Tuning a minibinder against a MarR family regulator

The surface this binder covers is largely helical, with hydrophobic side chains set among glutamates, bordered by a strand and the C-terminal tail. It belongs to a MarR family DNA-binding transcriptional regulator from Eubacteriales.

Target: MKQFLIKQIFATVFSLNNKIQEESNKLSGKITLRQFMLMLAVEHIPSGERSYNMLAKKLGTTKQNAKQLVESLQRKQYVCIEPHATDKRAVNISLTPAGLQAALEFAEASDGFLNRAAEKFTTEELEQLWALLKRFYAFDGIEMDGFDNHEEETE

Starting binder, 64 residues: MSEENEREMRELLELADQGKGDPAEIIQRMARILIREGDWRKPSPTGRRALRYVRRYLRNVFSQ

A model of the two together, with the target as the first chain:
């Protein structure tokens, strides 16, 4: 029973992720869900602490994938990258105003989809689902950072 | 910043400071002015305040 259930959850997470990306990529002609989440991660990491490793950790992906996302956004002029004067591993990544606008438009467009999904659940079910998914994410001891608000005043 | 853009931005900042109007609309208008000006890397004092509002809004989009 337990082995059957974990295999079903494993398969379900895979299909759910694909479905969410397909639905979300229809929301904007400017950026994809993966690009939006990278941009959100940039704003959630203090400017002095940004690196491809930190972005990858925030997104649960690889350093290579994070770098590819940053470069794709840079080509669209949604992200600006400035080299650190003394440390080549550090990256001074910031969103341009056009990037900020594209991300905000994506977020606004996603409200309809998110509201429809939320109608299938009670608040208590959503709280429990989120807690259980975080527990699954941490199967290897690495806790999910999340996007639930770390209010830090940065310049 | 042009005189017209500066005046509009100050009006938007005043609305944001007072918590009046639709926050999403105000933030989008601030972003459009910042895009039009093209000098966001070295913004004026009003441009810097607006940029802080826009970044904070995005950062908190999942926290509302």
């Amino acid at each position: 029973m337990k082995q059957f259930l974990i295999k079903q959850i494993f398969a379900t997470v895979f299909s759910l992720n694909n479905k969410i990306q397909e639905e979300s990529n229809k929301l904007s002609g400017k950026i994809t869900l993966r690009q939006f989440m990278l941009m959100l991660a940039v704003e959630h990491i203090p400017s002095g602490e940004r690196s491809y490793n930190m972005l990858a950790k925030k997104l649960g992906t690889t350093k290579q994938n994070a770098k590819q996302l940053v470069e794709s956004l840079q080509r669209k002029q949604y992200v600006c990258i400035e080299p650190h004067a003394t440390d080549k591993r550090a990256v001074n990544i910031s969103l341009t105003p056009a990037g900020l606008q594209a991300a905000l438009e994506f977020a606004e467009a996603s409200d309809g989809f998110l509201n429809r999904a939320a109608e299938k659940f009670t608040t208590e079910e959503l709280e429990q689902l989120w807690a259980l998914l975080k527990r699954f994410y941490a199967f290897d001891g690495i806790e999910m950072d999340g996007f639930d608000n770390h209010e830090e005043e940065t310049e | 910043m042009s005189e017209e853009n500066e005046r509009e931005m100050r009006e938007l900042l005043e609305l944001a400071d007072q918590g009046k109007g639709d926050p999403a609309e105000i933030i989008q208008r601030m972003a459009r002015i910042l895009i039009r000006e093209g000098d966001w890397r070295k913004p004026s004092p009003t441009g810097r305040r607006a940029l802080r509002y826009v970044r904070r809004y995005l950062r908190n989009v999942f926290s509302q």

All structures and outcomes here are inferred from computational predictions, and none is measured. The binder engages through helices 2 and 3 and the loop between them. Each mutant is compared with the parent, the best design so far. Changed residues are the binder's, and the partners they touch are the target's.

The first mutant is R32Y/F62P. R32, in helix 2, grazes Q101, while F62, in helix 3, packs against F36, M37 and L40. With these changes, the binder is predicted to bind far worse. It docks differently, with Y32 against L40, E43 and H44 and P62 making no stable contact. Proline removes a hydrophobic ring and probably disturbs the helix.

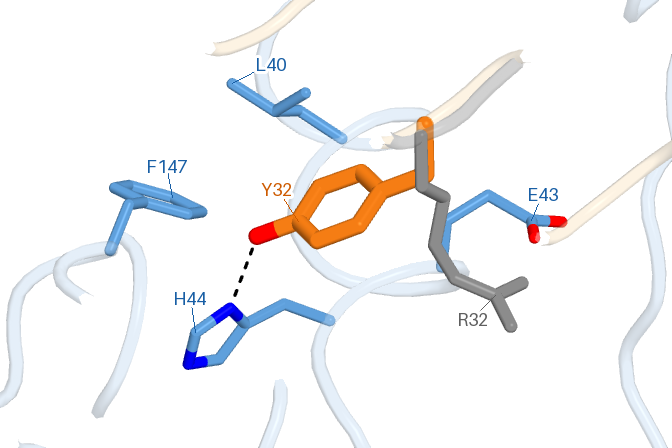
R32Y near target L40, E43, H44 and F147, with the old binder laid onto the new pose (old side chain gray, new orange, target blue). The close-ups each come from a single predicted structure, whose polar contacts are dashed; the discussion ignores those that don't recur across predictions.

A31R/L34M changes two helix 2 residues: A31 brushes P97 and Q101, and L34 rests on P97. The modelled interface is much weaker. R31 hydrogen-bonds to Q101 and pairs with E108, and M34 keeps P97, but the binder's W40 and R41 lose contacts. Accommodating the long arginine may displace that loop.

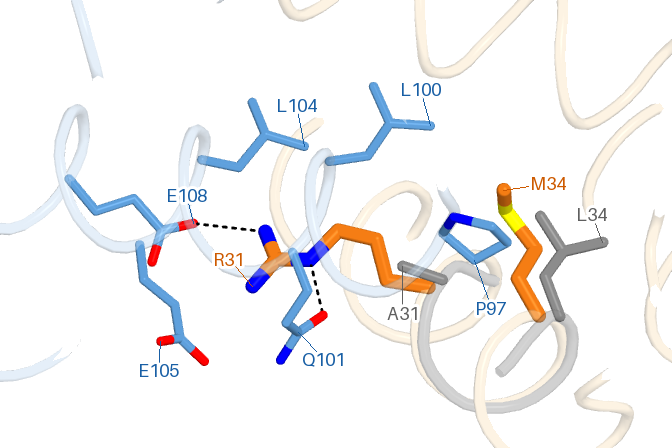
A31R/L34M beside target P97, Q101, L104 and E108.

In W40R/V61M, the original loop tryptophan covers C80, T96 and P97, and the helix 3 valine touches A107. The predicted hold is weaker. M61 still reaches A107, but R40 finds no stable partner and the binder's R41 leaves E82. A flexible, charged chain seems a poor substitute for the broad ring.

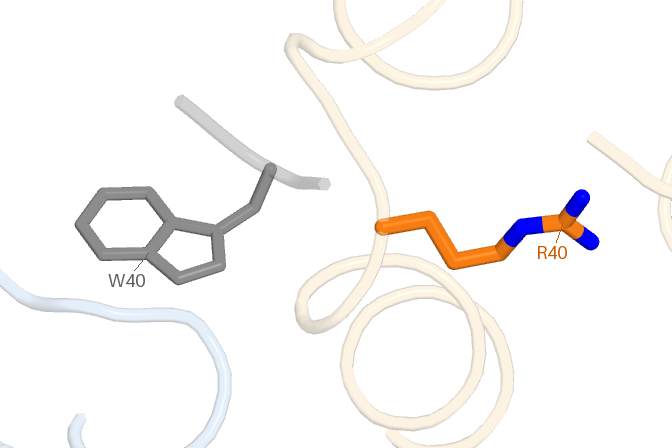
W40R, with the old binder laid onto the new pose and no target residue close enough to draw.

Next is Q28F/L58F. Q28, in helix 2, skims Q101 and E108; L58, in helix 3, sits among L40, E43, A103 and L104. If both become phenylalanine, the binder is expected to bind better. F28 lies on L104 and E105, while F58 adds F36, M39, L95 and L100 to leucine's partners, apparently filling a hydrophobic pocket more completely. Either ring could be responsible, and this mutant becomes the parent.

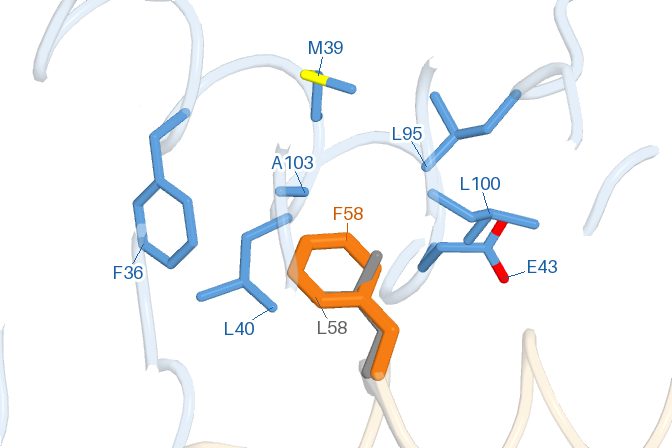
L58F among target F36, M39, L40, L95, L100 and A103.

I35L/F58W/N60S alters I35, which lies on P97, A98 and Q101 from helix 2, the pocket residue F58, and N60, which grazes N149 from helix 3. Predicted binding is far worse. No reliable docking emerges, so there are no contacts to interpret, though tryptophan may be too bulky.

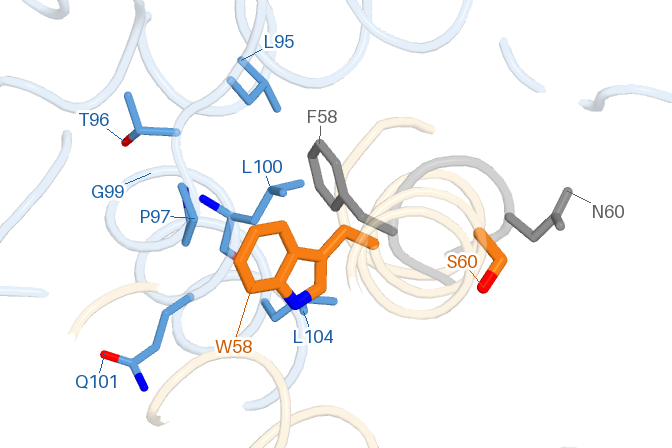
F58W/N60S laid onto the parent's pose, near target L95, P97, L100 and L104.

A31V/V61I enlarges two residues with only glancing contacts, A31 to P97 and Q101, and V61 to F36, L40 and A107. The modelled hold is stronger. V31 now packs against P97 and Q101, and I61 against A107, so a little extra hydrocarbon probably closes small gaps. Both changes are carried forward.

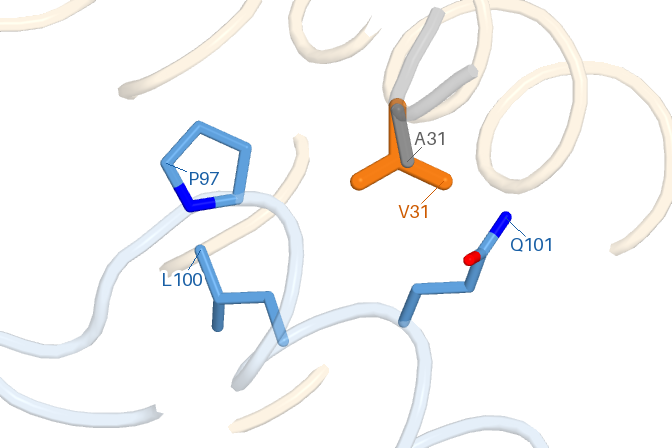
A31V beside target P97, L100 and Q101.

F58W/I61T replaces the pocket phenylalanine and the isoleucine on A107. With this pair, the binder is predicted to bind far worse. W58 keeps the same neighbours and adds a hydrogen bond to the M39 backbone, while T61 scarcely reaches A107. Tryptophan has now appeared in two large losses, which suggests crowding, although it is never changed alone.

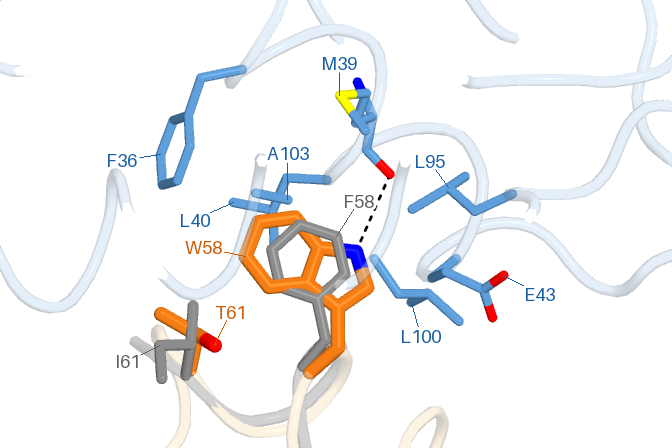
F58W/I61T with target F36, M39, L40, L95, L100 and A103.

F28Y/F58I changes the ring on L104 and E105 together with the ring in the pocket. The computed interface is weaker. Y28 hydrogen-bonds to E108 and the L104 backbone, but I58 retains only E43, L100 and L104. The likely cost is an underfilled pocket.

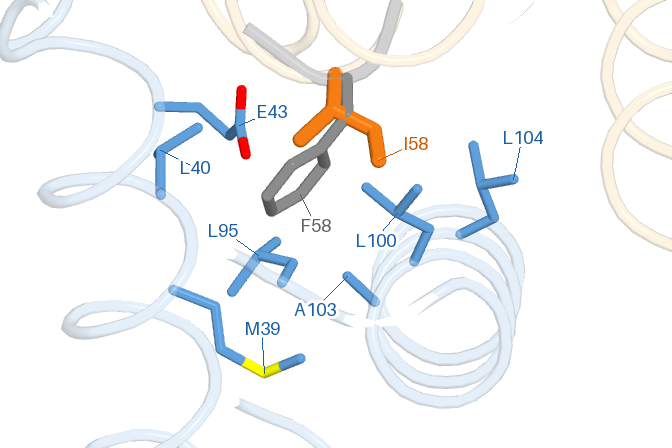
F58I among target M39, L40, E43, L100 and L104.

L51F/Y57F concerns helix 3, where L51 brushes L100 and Y57 lies on L104. The predicted hold is essentially unchanged, and the parent stays. F51 packs against P97 and L100, but the binder's R55 loses L95 and L100, perhaps cancelling any gain. F57 keeps L104, so the hydroxyl looks dispensable.

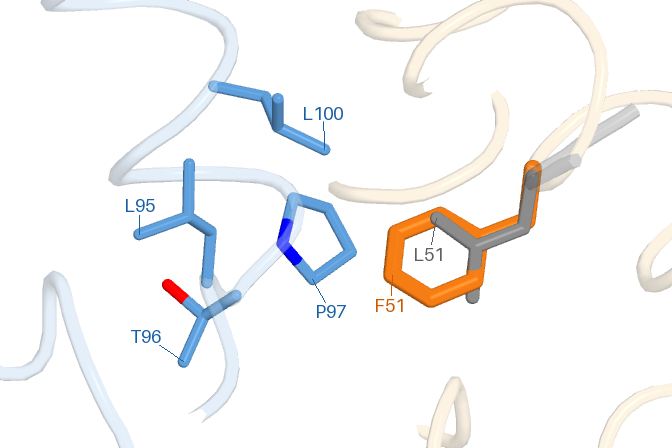
L51F near target L95, T96, P97 and L100.

In V31Q/W40V/R52N, V31 starts on P97 and Q101, W40 on C80, T96 and P97, and R52, in helix 3, on E155. These changes are expected to make binding worse. Q31 trades packing for a hydrogen bond to the P97 backbone, V40 misses C80, and N52 keeps E155. The binder's F28 and R41 also disengage, so the loss probably reflects looser packing overall.

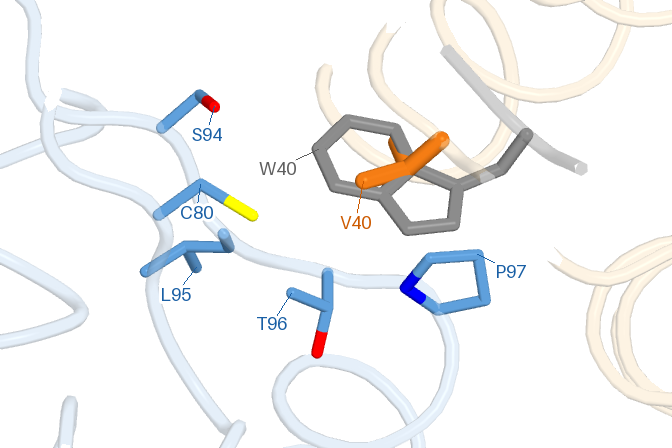
W40V beside target C80, T96 and P97.

I35Q/R41N/I61M replaces I35 on P97, A98 and Q101, the loop arginine paired with E82, and I61 on A107. The modelled interface is much weaker. Q35 stays in place and hydrogen-bonds to Q101, N41 loses the salt bridge, and M61 keeps A107. Burying a polar amide at 35 may be costly, but the contacts hardly explain so large a drop.

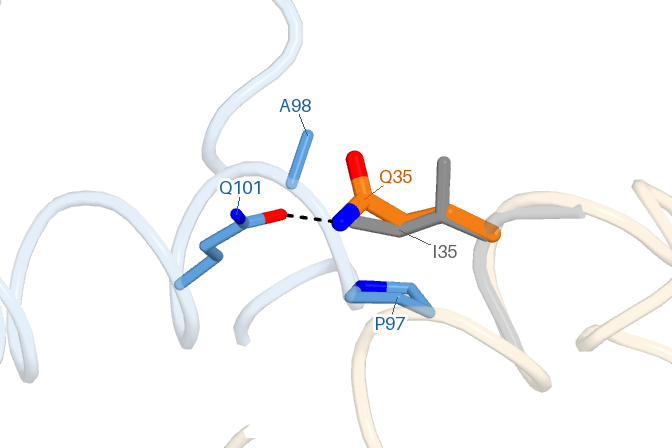
I35Q against target P97, A98 and Q101.

S2K/P43L/S63F changes two loop residues with no stable target contact, along with S63, which grazes F147 and D148 from the end of helix 3. The predicted hold is stronger, and this becomes the parent. F63 lies along D148, N149 and H150, and the binder's R59, N60 and F62 gain tail contacts, though F62 leaves F36 and M37. Better contact with the tail is the likely reason, but K2 and L43, still without partners, could contribute indirectly.

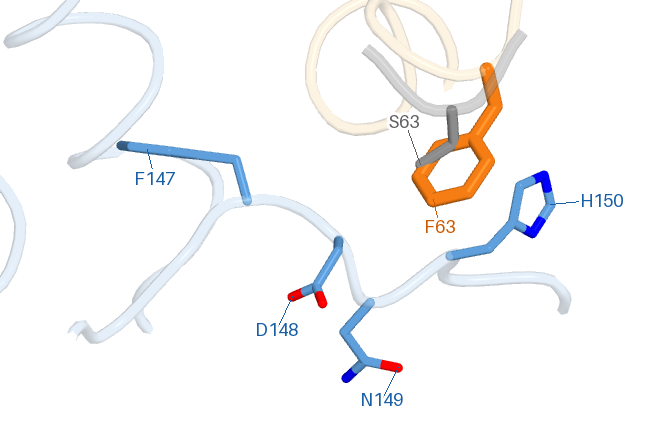
S63F along target F147, D148, N149 and H150.

For I27P/R59H, the starting points are I27 in helix 2, on L104, and R59 in helix 3, which touches E43, H44 and N149 and pairs with E151. The binder is predicted to bind about equally well. P27 largely withdraws from L104, and H59 keeps its packing and backbone bond to H44 without the salt bridge or the bond to N149. Those lost contacts appear to be worth little.

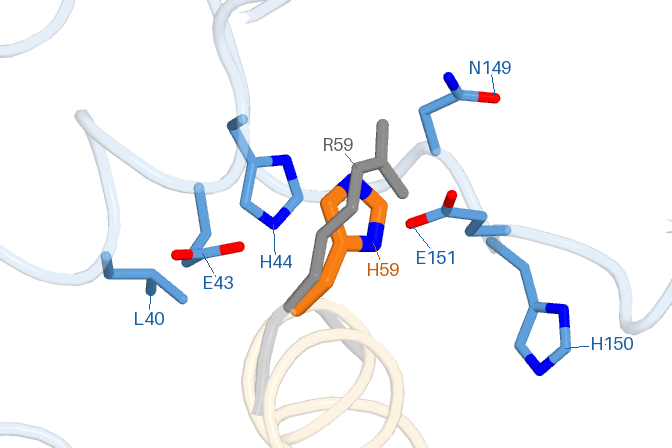
R59H near target E43, H44, N149 and E151.

N60D/F62R alters N60, which touches H150 and hydrogen-bonds to the E151 backbone, and F62, now on L40 and F147. The computed interface is weaker. D60 bonds to N149 instead, R62 touches only F36, and neighbouring binder residues lose tail contacts. Aspartate probably suits the acidic tail poorly, and arginine places charge on a hydrophobic patch.

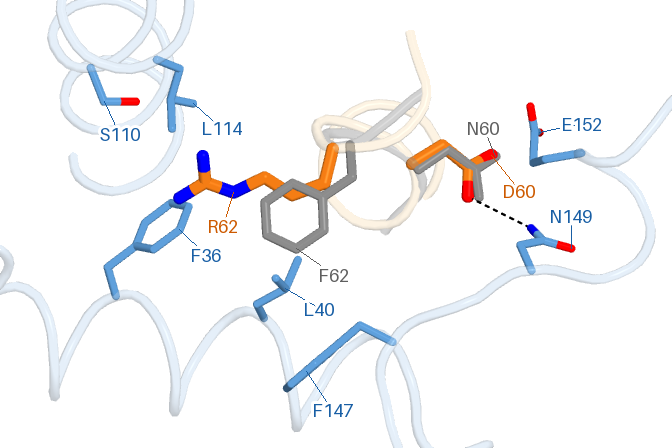
F62R/N60D near target F36, L40, F147 and N149.

E14A/A24R/Y53R changes one residue in each helix, none in stable contact with the target. The predicted hold is about the same. A14 stays clear, while R24 pairs with E108 and D111, and R53 with E153. Such peripheral salt bridges may gain little over contact with water.

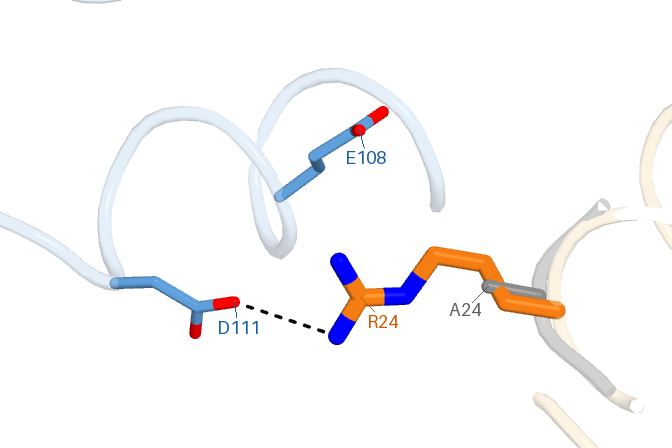
A24R with target E108 and D111.

I27T/R41H revisits the isoleucine on L104 and the arginine paired with E82. With these changes, the binder is expected to bind about as well. T27 only brushes L104, and H41 only brushes C80 and E82. The E82 salt bridge therefore seems dispensable, and an unlikely explanation for the earlier losses.

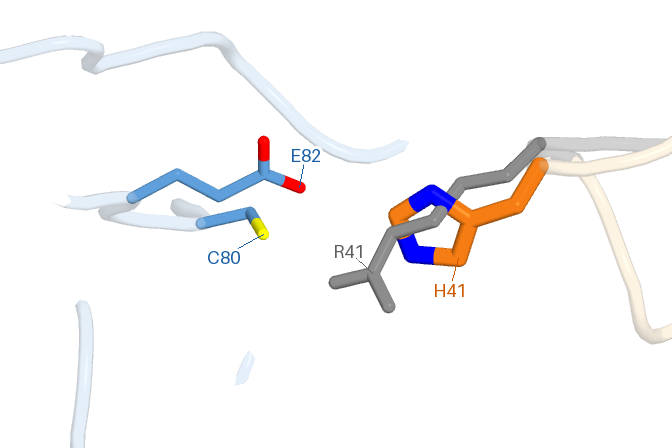
R41H near target C80 and E82.

Q18R/K20E/A24R takes residues from helix 1, the following loop and helix 2, all without stable partners. The modelled interface binds much as before. R18 and E20 remain unengaged, and R24 again pairs with E108 and D111, reinforcing the impression that these charge pairs add little.

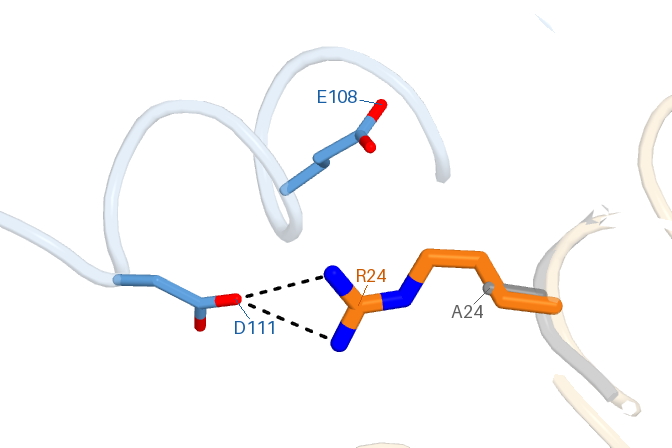
A24R beside target E108 and D111.

R41K/I61V shortens both the E82 partner and the isoleucine, now on L40 and A107. The predicted hold is essentially unchanged. K41 preserves the salt bridge, while V61 only grazes its partners. This tolerance hints that A31V supplied more of the earlier gain than V61I did.

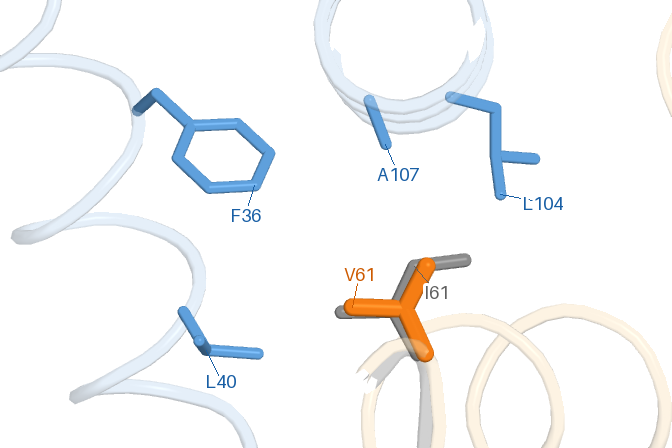
I61V near target F36, L40, L104 and A107.

The best design is thus the last parent, S2K/Q28F/A31V/P43L/L58F/V61I/S63F relative to the start. It has a confidently modelled interface and is predicted to bind far better than the starting binder.

Final binder: MKEENEREMRELLELADQGKGDPAEIIFRMVRILIREGDWRKLSPTGRRALRYVRRYFRNIFFQ

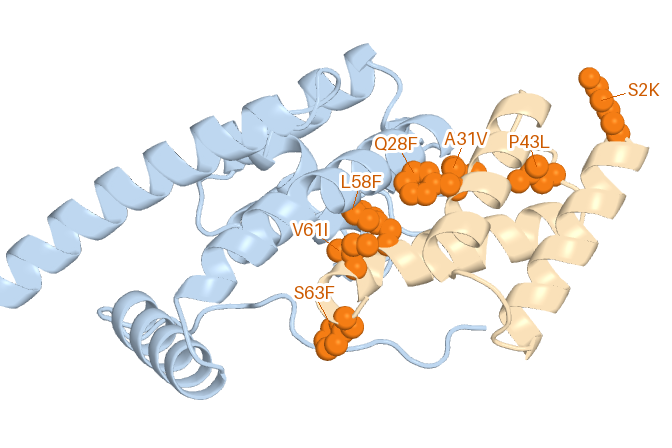
The final complex, target pale blue and binder pale orange, with side chains that differ from the start as orange spheres.

The predictions favor close hydrophobic packing on this target, though every mutant combines changes and individual credit remains an inference. At the centre, binder position 58 suits phenylalanine, filling the pocket around target F36, M39, L40, L95 and L100. Binder F28 covers target L104 and E105, while compact V31 and I35 and the broad W40 ring surround target P97. At the end of helix 3, the predictions favor isoleucine or valine at 61, phenylalanine at 62 and 63, and neutral asparagine at 60 beside the acidic tail.

They disfavor tryptophan or isoleucine at 58, long polar chains at 31 and 35, loss of the ring at 40, and proline or arginine at 62. Binder positions 27, 41 and 59 tolerate the substitutions in the neutral mutants, and extra salt bridges around the rim bring no clear predicted benefit.